# A minibinder against an Alicyclobacillus metallo-endopeptidase

The target was an ImmA/IrrE family metallo-endopeptidase from Alicyclobacillus.

Target sequence: MERLLEVIQREGIHLKYDHLDYQDRKLYGLYFYDRNRDKSFIVLDVMLDFHPILHRCVLAEELGHYFTVPRSKFTKPFASYGDRMELSRDERRALKWAARFLISDEELDVALKRTCGSIVEIAEHLCVTPEIAAIRLEIRRMCA

Starting binder sequence: MRIRIQVGDFIIRIEVESLSDLYIHLYLPDLNELVSLEVKPKKDGKSIRARDLDNGEPVSATIE

This is the structural model for those sequences.
């Protein structure tokens, strides 16, 4: 968590907490950019204070959106099929960024040695969500 | 000020300093979808419009 907050401060991102949950729908976070003021915001749901693992994974994912979505997309409307496919890849890029940030190669090596290799056990060892652990393993396999 | 945006069954409320051009990215877990929205002030400077950037369709948005 402290490493994430250091990056947020360094980048000048405004971190805010608010009620994002609506009628049991689980919206944990969002990212928005104020174009007129050139300010980036991450808003997290207040209930994340009670879920430390989910809290840091959601924050890492929102920070991933900040680093992986080109600023040019904030200045142009999407008008083509190719732009839509690029947005789907942007979510994947953000999740990969978050997984790399949260889990070093060394930490992954330790988790693989200490567990039976199941995604759930690796996630518990690393204190991340199973989704982040799965993506981190995918990254290792693609670069191996 | 607070703006209210309705995306399907989701209601999103965002606190902003004043009216501005906004780009919003959020993940809707029930739909497993990333949604990208554009919010712009109308010419009267007192109301807003919003649009889904993935399909170009208007999205309901108001100032609370």
């Amino acid at each position: 968590m402290e490493r994430l907050l250091e990056v947020i401060q360094r980048e000048g991102i405004h971190l805010k907490y608010d009620h994002l949950d609506y009628q049991d729908r689980k919206l944990y976070g969002l990212y928005f950019y104020d174009r007129n003021r050139d300010k980036s915001f991450i808003v997290l749901d207040v209930m994340l204070d009670f879920h430390p693992i989910l809290h840091r994974c959601v924050l890492a994912e929102e920070l991933g959106h900040y680093f992986t979505v080109p600023r040019s997309k904030f200045t142009k409307p999407f008008a083509s099929y190719g732009d839509r496919m690029e947005l789907s890849r942007d979510e994947r890029r953000a999740l990969k960024w978050a997984a790399r940030f949260l889990i070093s190669d060394e930490e992954l090596d330790v988790a693989l040695k200490r567990t039976c290799g199941s995604i759930v056990e690796i996630a518990e060892h690393l204190c991340v969500t199973p989704e982040i652990a799965a993506i981190r393993l995918e990254i290792r396999r693609m670069c191996a | 000020m607070r703006i209210r945006i309705q995306v399907g069954d989701f209601i999103i409320r965002i606190e902003v300093e004043s009216l501005s051009d906004l780009y919003i990215h959020l993940y809707l877990p029930d739909l497993n979808e990333l949604v990208s929205l554009e919010v712009k002030p109308k010419k009267d400077g007192k109301s807003i419009r919003a649009r889904d950037l993935d399909n170009g369709e208007p999205v309901s948005a108001t100032i609370e």

All structures and shifts in binding described here were computed, not measured.

## The binder's strands and the target's glutamates

Relative to the starting binder, a design with R2D, D21A, L26A and D54E was predicted to bind worse. Charge reversal in strand 1 removed a salt bridge to target D18, and A26 in strand 3 hardly reached target L27 and L30. In the loops, A21 kept its backbone hydrogen bond to target R35 but lost the packing, while E54 paired with target R89 close to the like charge of E91. No single loss could be blamed.

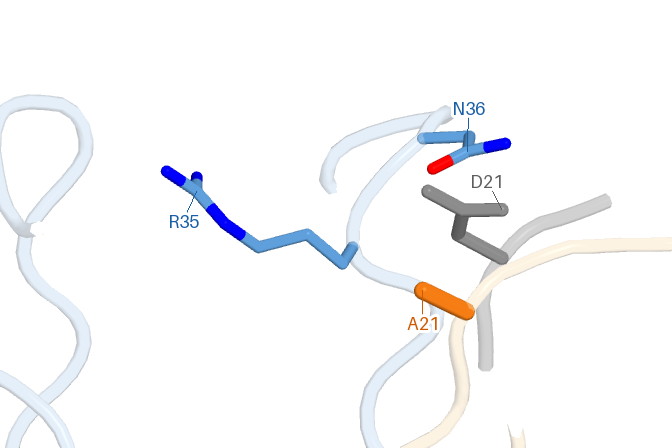
D21A beside target R35 and N36, with the old side chain gray, the new one orange and target residues blue. These views use one predicted model apiece and draw its polar contacts as dashes; the text goes by what most predictions agree on, which may be fewer bonds.

Carrying Y27R and L34Y, the binder formed a stronger modelled interaction than the starting sequence, and became the incumbent. In strand 3, Y27 had only grazed the target, whereas R27 made salt bridges with target E61 and E131, both on helices. In strand 4, Y34 kept leucine's contact with target E91, added packing on H65 and hydrogen-bonded to E61. A cation and a hydroxyl plausibly suited this acidic patch, although their contributions were not separated.

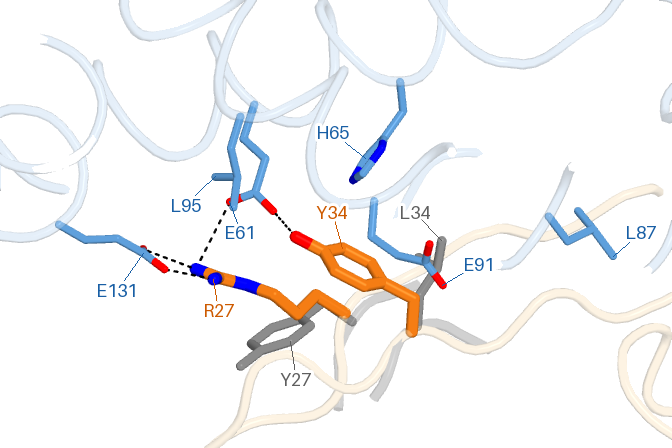
L34Y and Y27R with target E61, H65, E91 and E131.

The model indicated that F10A, V16I, I24H and L53F greatly weakened the interface. No reliable bound arrangement emerged. In the incumbent, F10 had rested on target R25, L53 on target F78, and both V16 and I24 on target F32. A polar histidine may have fitted poorly against that last ring.

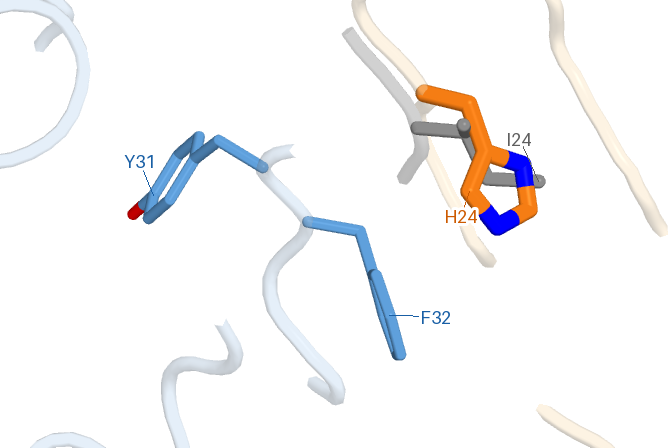
I24H with target Y31 and F32.

In silico, R13N, E17M, R27H and L53F lowered affinity. The shorter, largely neutral H27 lost both glutamate salt bridges, and loop residue M17 could not replace the one to target R37. N13 also gave up packing on target Y22, and F53 on F78. The missing charge pairs offered the likeliest explanation.

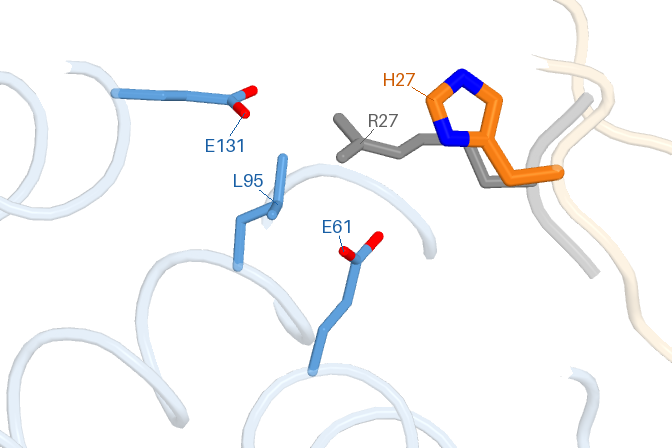
R27H with target E61, L95 and E131.

With F10I, I14A, E15R and Y34T installed, the design was predicted to be a far inferior binder. Along strand 2, I10 moved from target R25 to Y22 and R15 paired with target D18, but A14 no longer reached target L30 and F32. T34 kept only the contact with target E91. Shortening the side chains at 14 and 34 probably cost more than the new salt bridge returned.

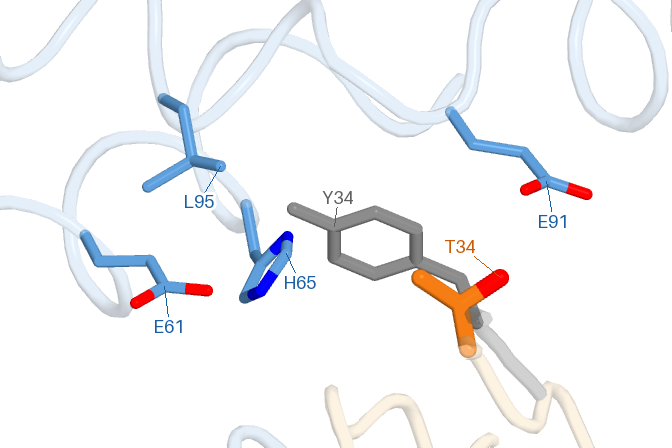
Y34T with target E61, H65, E91 and L95.

Compared with the incumbent, a design with R27T and E38V was expected to bind about equally, and was not retained. The binder shifted, and T27 exchanged arginine's salt bridges for backbone hydrogen bonds with target Y28 and G29 and a hydrogen bond to E62. V38 in strand 4 settled against target F78. These gains apparently offset the losses, so arginine was not the only workable residue at 27.

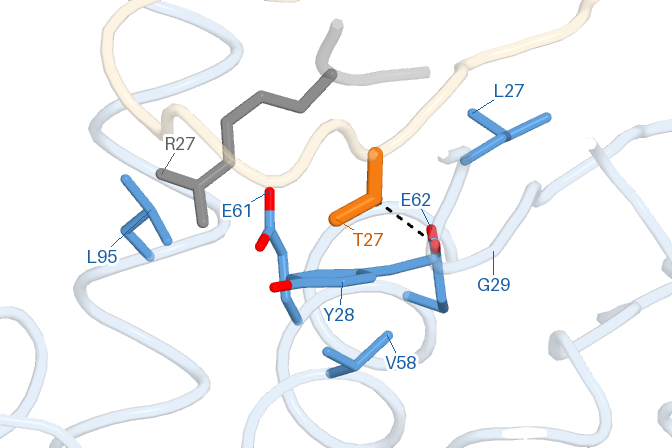
R27T with target Y28, G29, E61 and E62.

## Around target residues 25 to 32

Carrying D9E, L22S, L26F and L53Q, the binder roughly matched the incumbent in computed binding, and the changes were dropped. In strand 3, S22 still touched target F32 but lost D34, while F26 covered target L27 and L30 as leucine had. Loop residues E9 and Q53 gained hydrogen bonds with target Q23 and K73, respectively, perhaps balancing the lost packing.

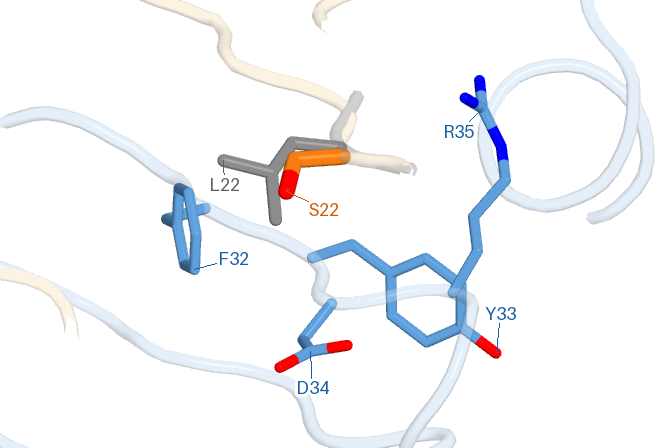
L22S with target F32, Y33, D34 and R35.

According to the model, R27Y, Y34L, E38R and G56P severely weakened the interface. Restoring the original residues at 27 and 34 removed their polar bonds to target E61 and E131, leaving both against E91. R38 also brought a positive charge near target R35, and loop residue P56 made no lasting contact. The result supported the value of the acidic patch, although repulsion or proline's rigidity could have contributed.

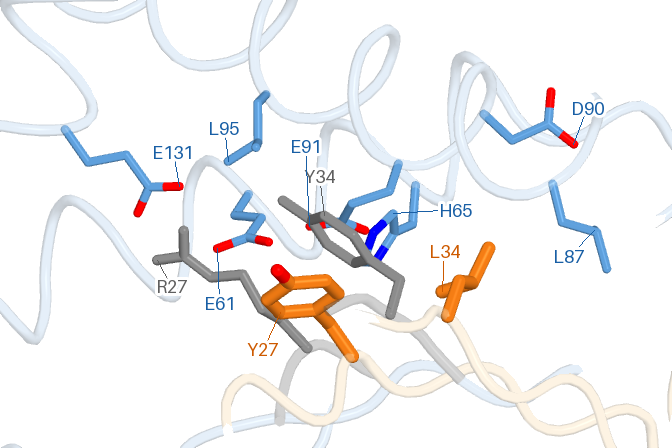
Y34L and R27Y with target E61, H65, E91 and E131.

In the calculations, F10Y and L26Q reduced affinity. Y10 kept target R25 and added L27, while Q26 retained leucine's packing and hydrogen-bonded to the backbone of target G29. These gains did not explain the decline. Possible causes were the cost of stripping water from an amide beside target leucines, and the loss elsewhere of binder E17's salt bridge to target R37.

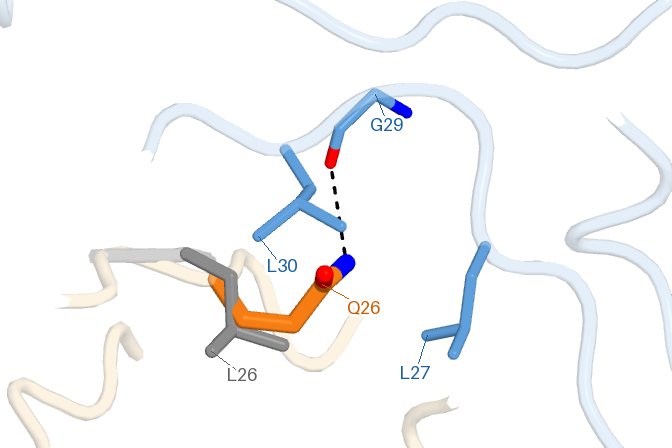
L26Q with target L27, G29 and L30.

With F10L and P29I in place, the design was predicted to be a superior binder, and became the incumbent. L10 left target R25 for D21, K26 and L27. In the loop after strand 3, P29 had simply leaned on target K26; I29 formed a backbone hydrogen bond with it and also packed against L27 and Y28. Proline lacks an amide hydrogen, so replacing it may have helped the two backbones pair.

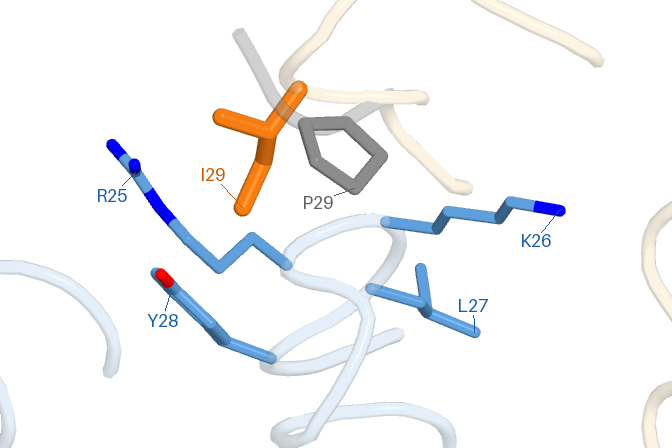
P29I with target R25, K26, L27 and Y28.

## Target F32 and the loop beyond it

Relative to the new incumbent, a design with R13Y, L19I, I24L and E33D was predicted to bind far worse. It could not be placed on the target with confidence. Of the replaced residues, only I24 had been firmly engaged, against target F32. This hinted that its branched shape mattered, but the other changes could not be excluded.

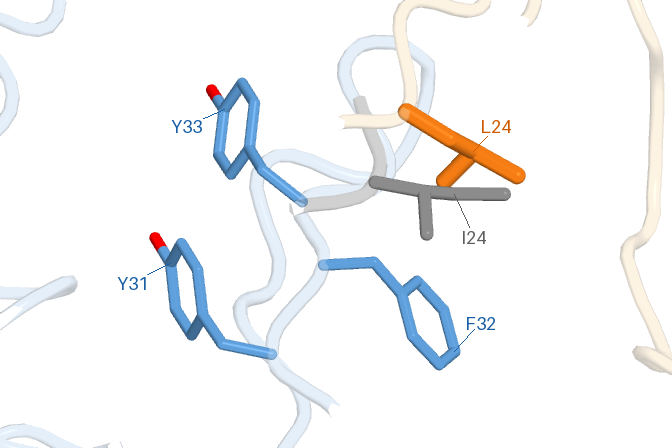
I24L with target Y31, F32 and Y33.

Carrying D21E and R51Y, the binder had a much weaker computed interaction than the incumbent. Its position on the target was uncertain. D21 had made backbone hydrogen bonds to target R35 and N36, which glutamate could in principle preserve, and R51 in strand 5 had no persistent contact. The old contacts left the result unexplained.

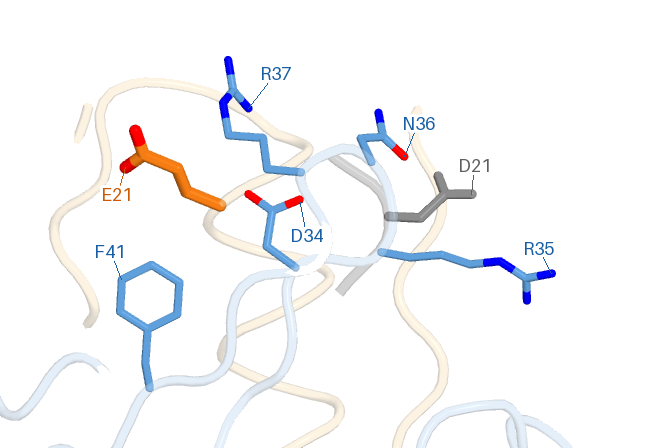
D21E, laid onto the earlier design's pose, with target D34, R35, N36 and R37.

The model indicated that L19M, D21E, L26A and L28H strengthened the interface, and all four were carried forward. H28 lay against target K26, which leucine had only brushed, and binder D9 gained a salt bridge and a backbone hydrogen bond to that lysine. M19 stayed peripheral, and A26 gave up packing on target L27. E21 reproduced aspartate's contacts, suggesting that the preceding setback involved R51Y or that particular pairing. Closer engagement of target K26 was the most plausible gain.

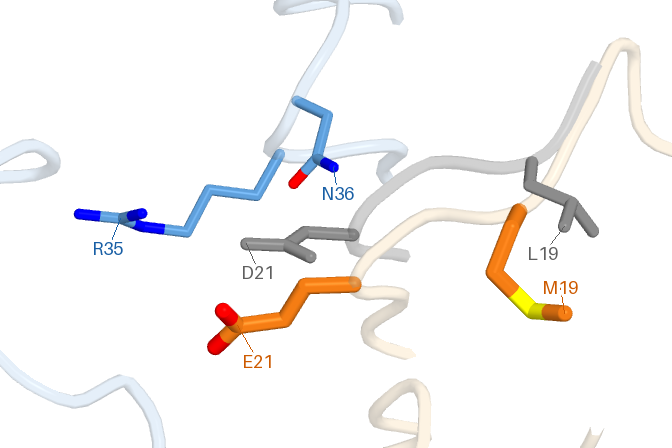
D21E and L19M with target R35 and N36.

## Along binder strand 3

In silico, R27S and L53N sharply lowered affinity. No dependable complex was obtained. R27 had bridged target E61 and E131 and rested on L95, whereas L53 had only skimmed target G82 and M85. Losing arginine, without the alternative contacts seen in the threonine design, was the likelier cause.

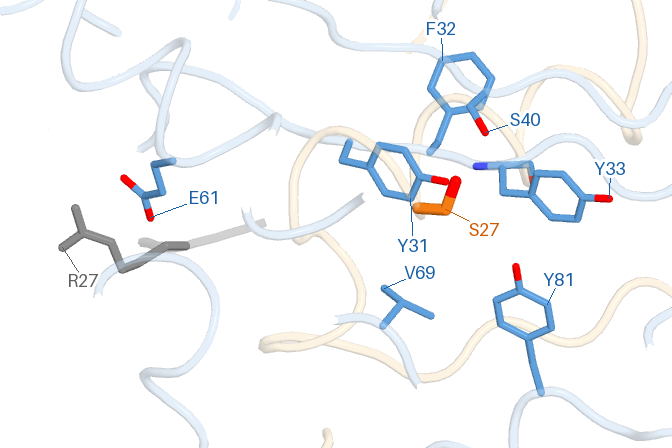
R27S, laid onto the earlier design's pose, with target Y31, F32, Y33 and E61.

With I14L, Y23I, H28L and I29P installed, the design was expected to be an inferior binder. L14 preserved the packing on target L30 and F32. I23 kept its backbone bond to target Y33 but traded R35 and Y81 for F74. The reversions at 28 and 29 removed packing and a backbone bond at target K26, which also lost contacts with binder D9 and L10. That loosening probably contributed.

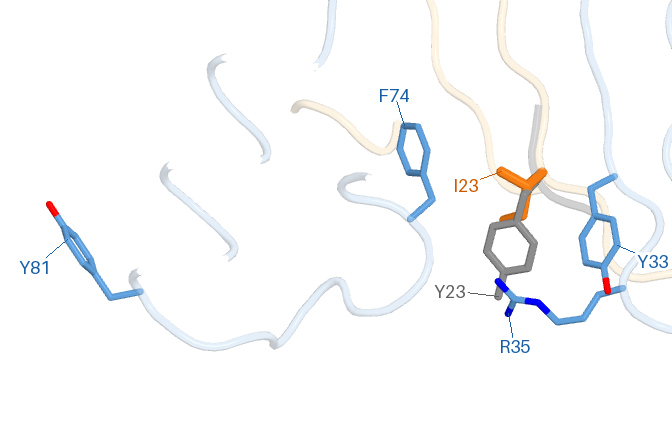
Y23I with target Y33, R35, F74 and Y81.

Against the incumbent, a design with R27K and H28D was predicted to bind far worse. K27 kept the salt bridge to target E131 but not to E61, perhaps because lysine lacks arginine's broad, forked tip. Despite its complementary charge, D28 scarcely met target K26, and binder D9 lost its salt bridge there. Suitable charge apparently could not substitute for suitable geometry.

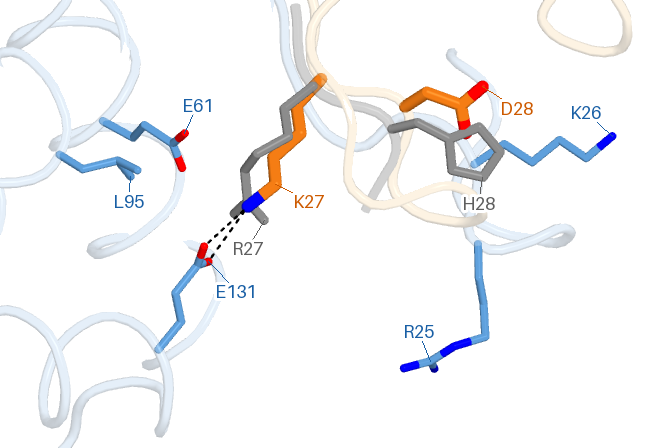
R27K and H28D with target K26, E61, L95 and E131.

## The whole interface

The best design carried F10L, L19M, D21E, L26A, Y27R, L28H, P29I and L34Y. It was predicted to bind far better than the starting binder, through a confidently modelled interface.

Final sequence: MRIRIQVGDLIIRIEVESMSELYIHARHIDLNEYVSLEVKPKKDGKSIRARDLDNGEPVSATIE

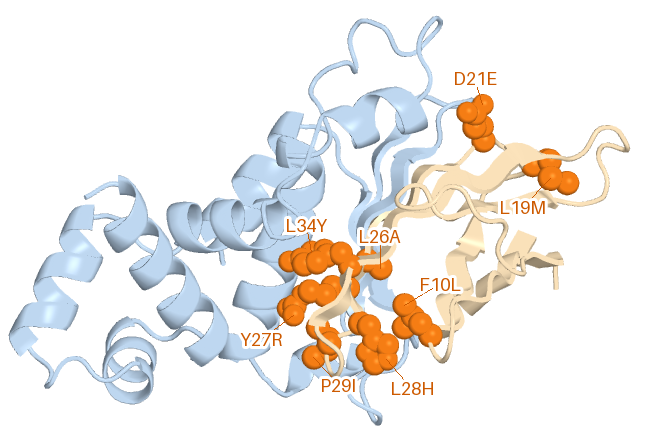
The final complex, with the target pale blue, the binder pale orange and side chains that differ from the start as orange spheres.

The predictions favored a binder that paired backbones with the target, joining its positions 21, 23, 25, 29 and 30 to target R35, Y33, Y31, K26 and R25, respectively. Aliphatic binder residues I14, V16, L22 and I24 surrounded target F32, while binder R2 and E17 supplied flanking salt bridges. At the target's acidic helices, the preferred combination was arginine at 27 with tyrosine at 34. Around target K26, it was aspartate at 9, leucine at 10, histidine at 28 and isoleucine at 29. Position 26 accommodated small or large nonpolar residues, depending on the accompanying changes.

The predictions disfavored designs that replaced binder I24, truncated I14, restored proline at 29, put aspartate at 28 or removed R27 without compensating contacts. Because every design combined changes, each of these preferences remained an inference.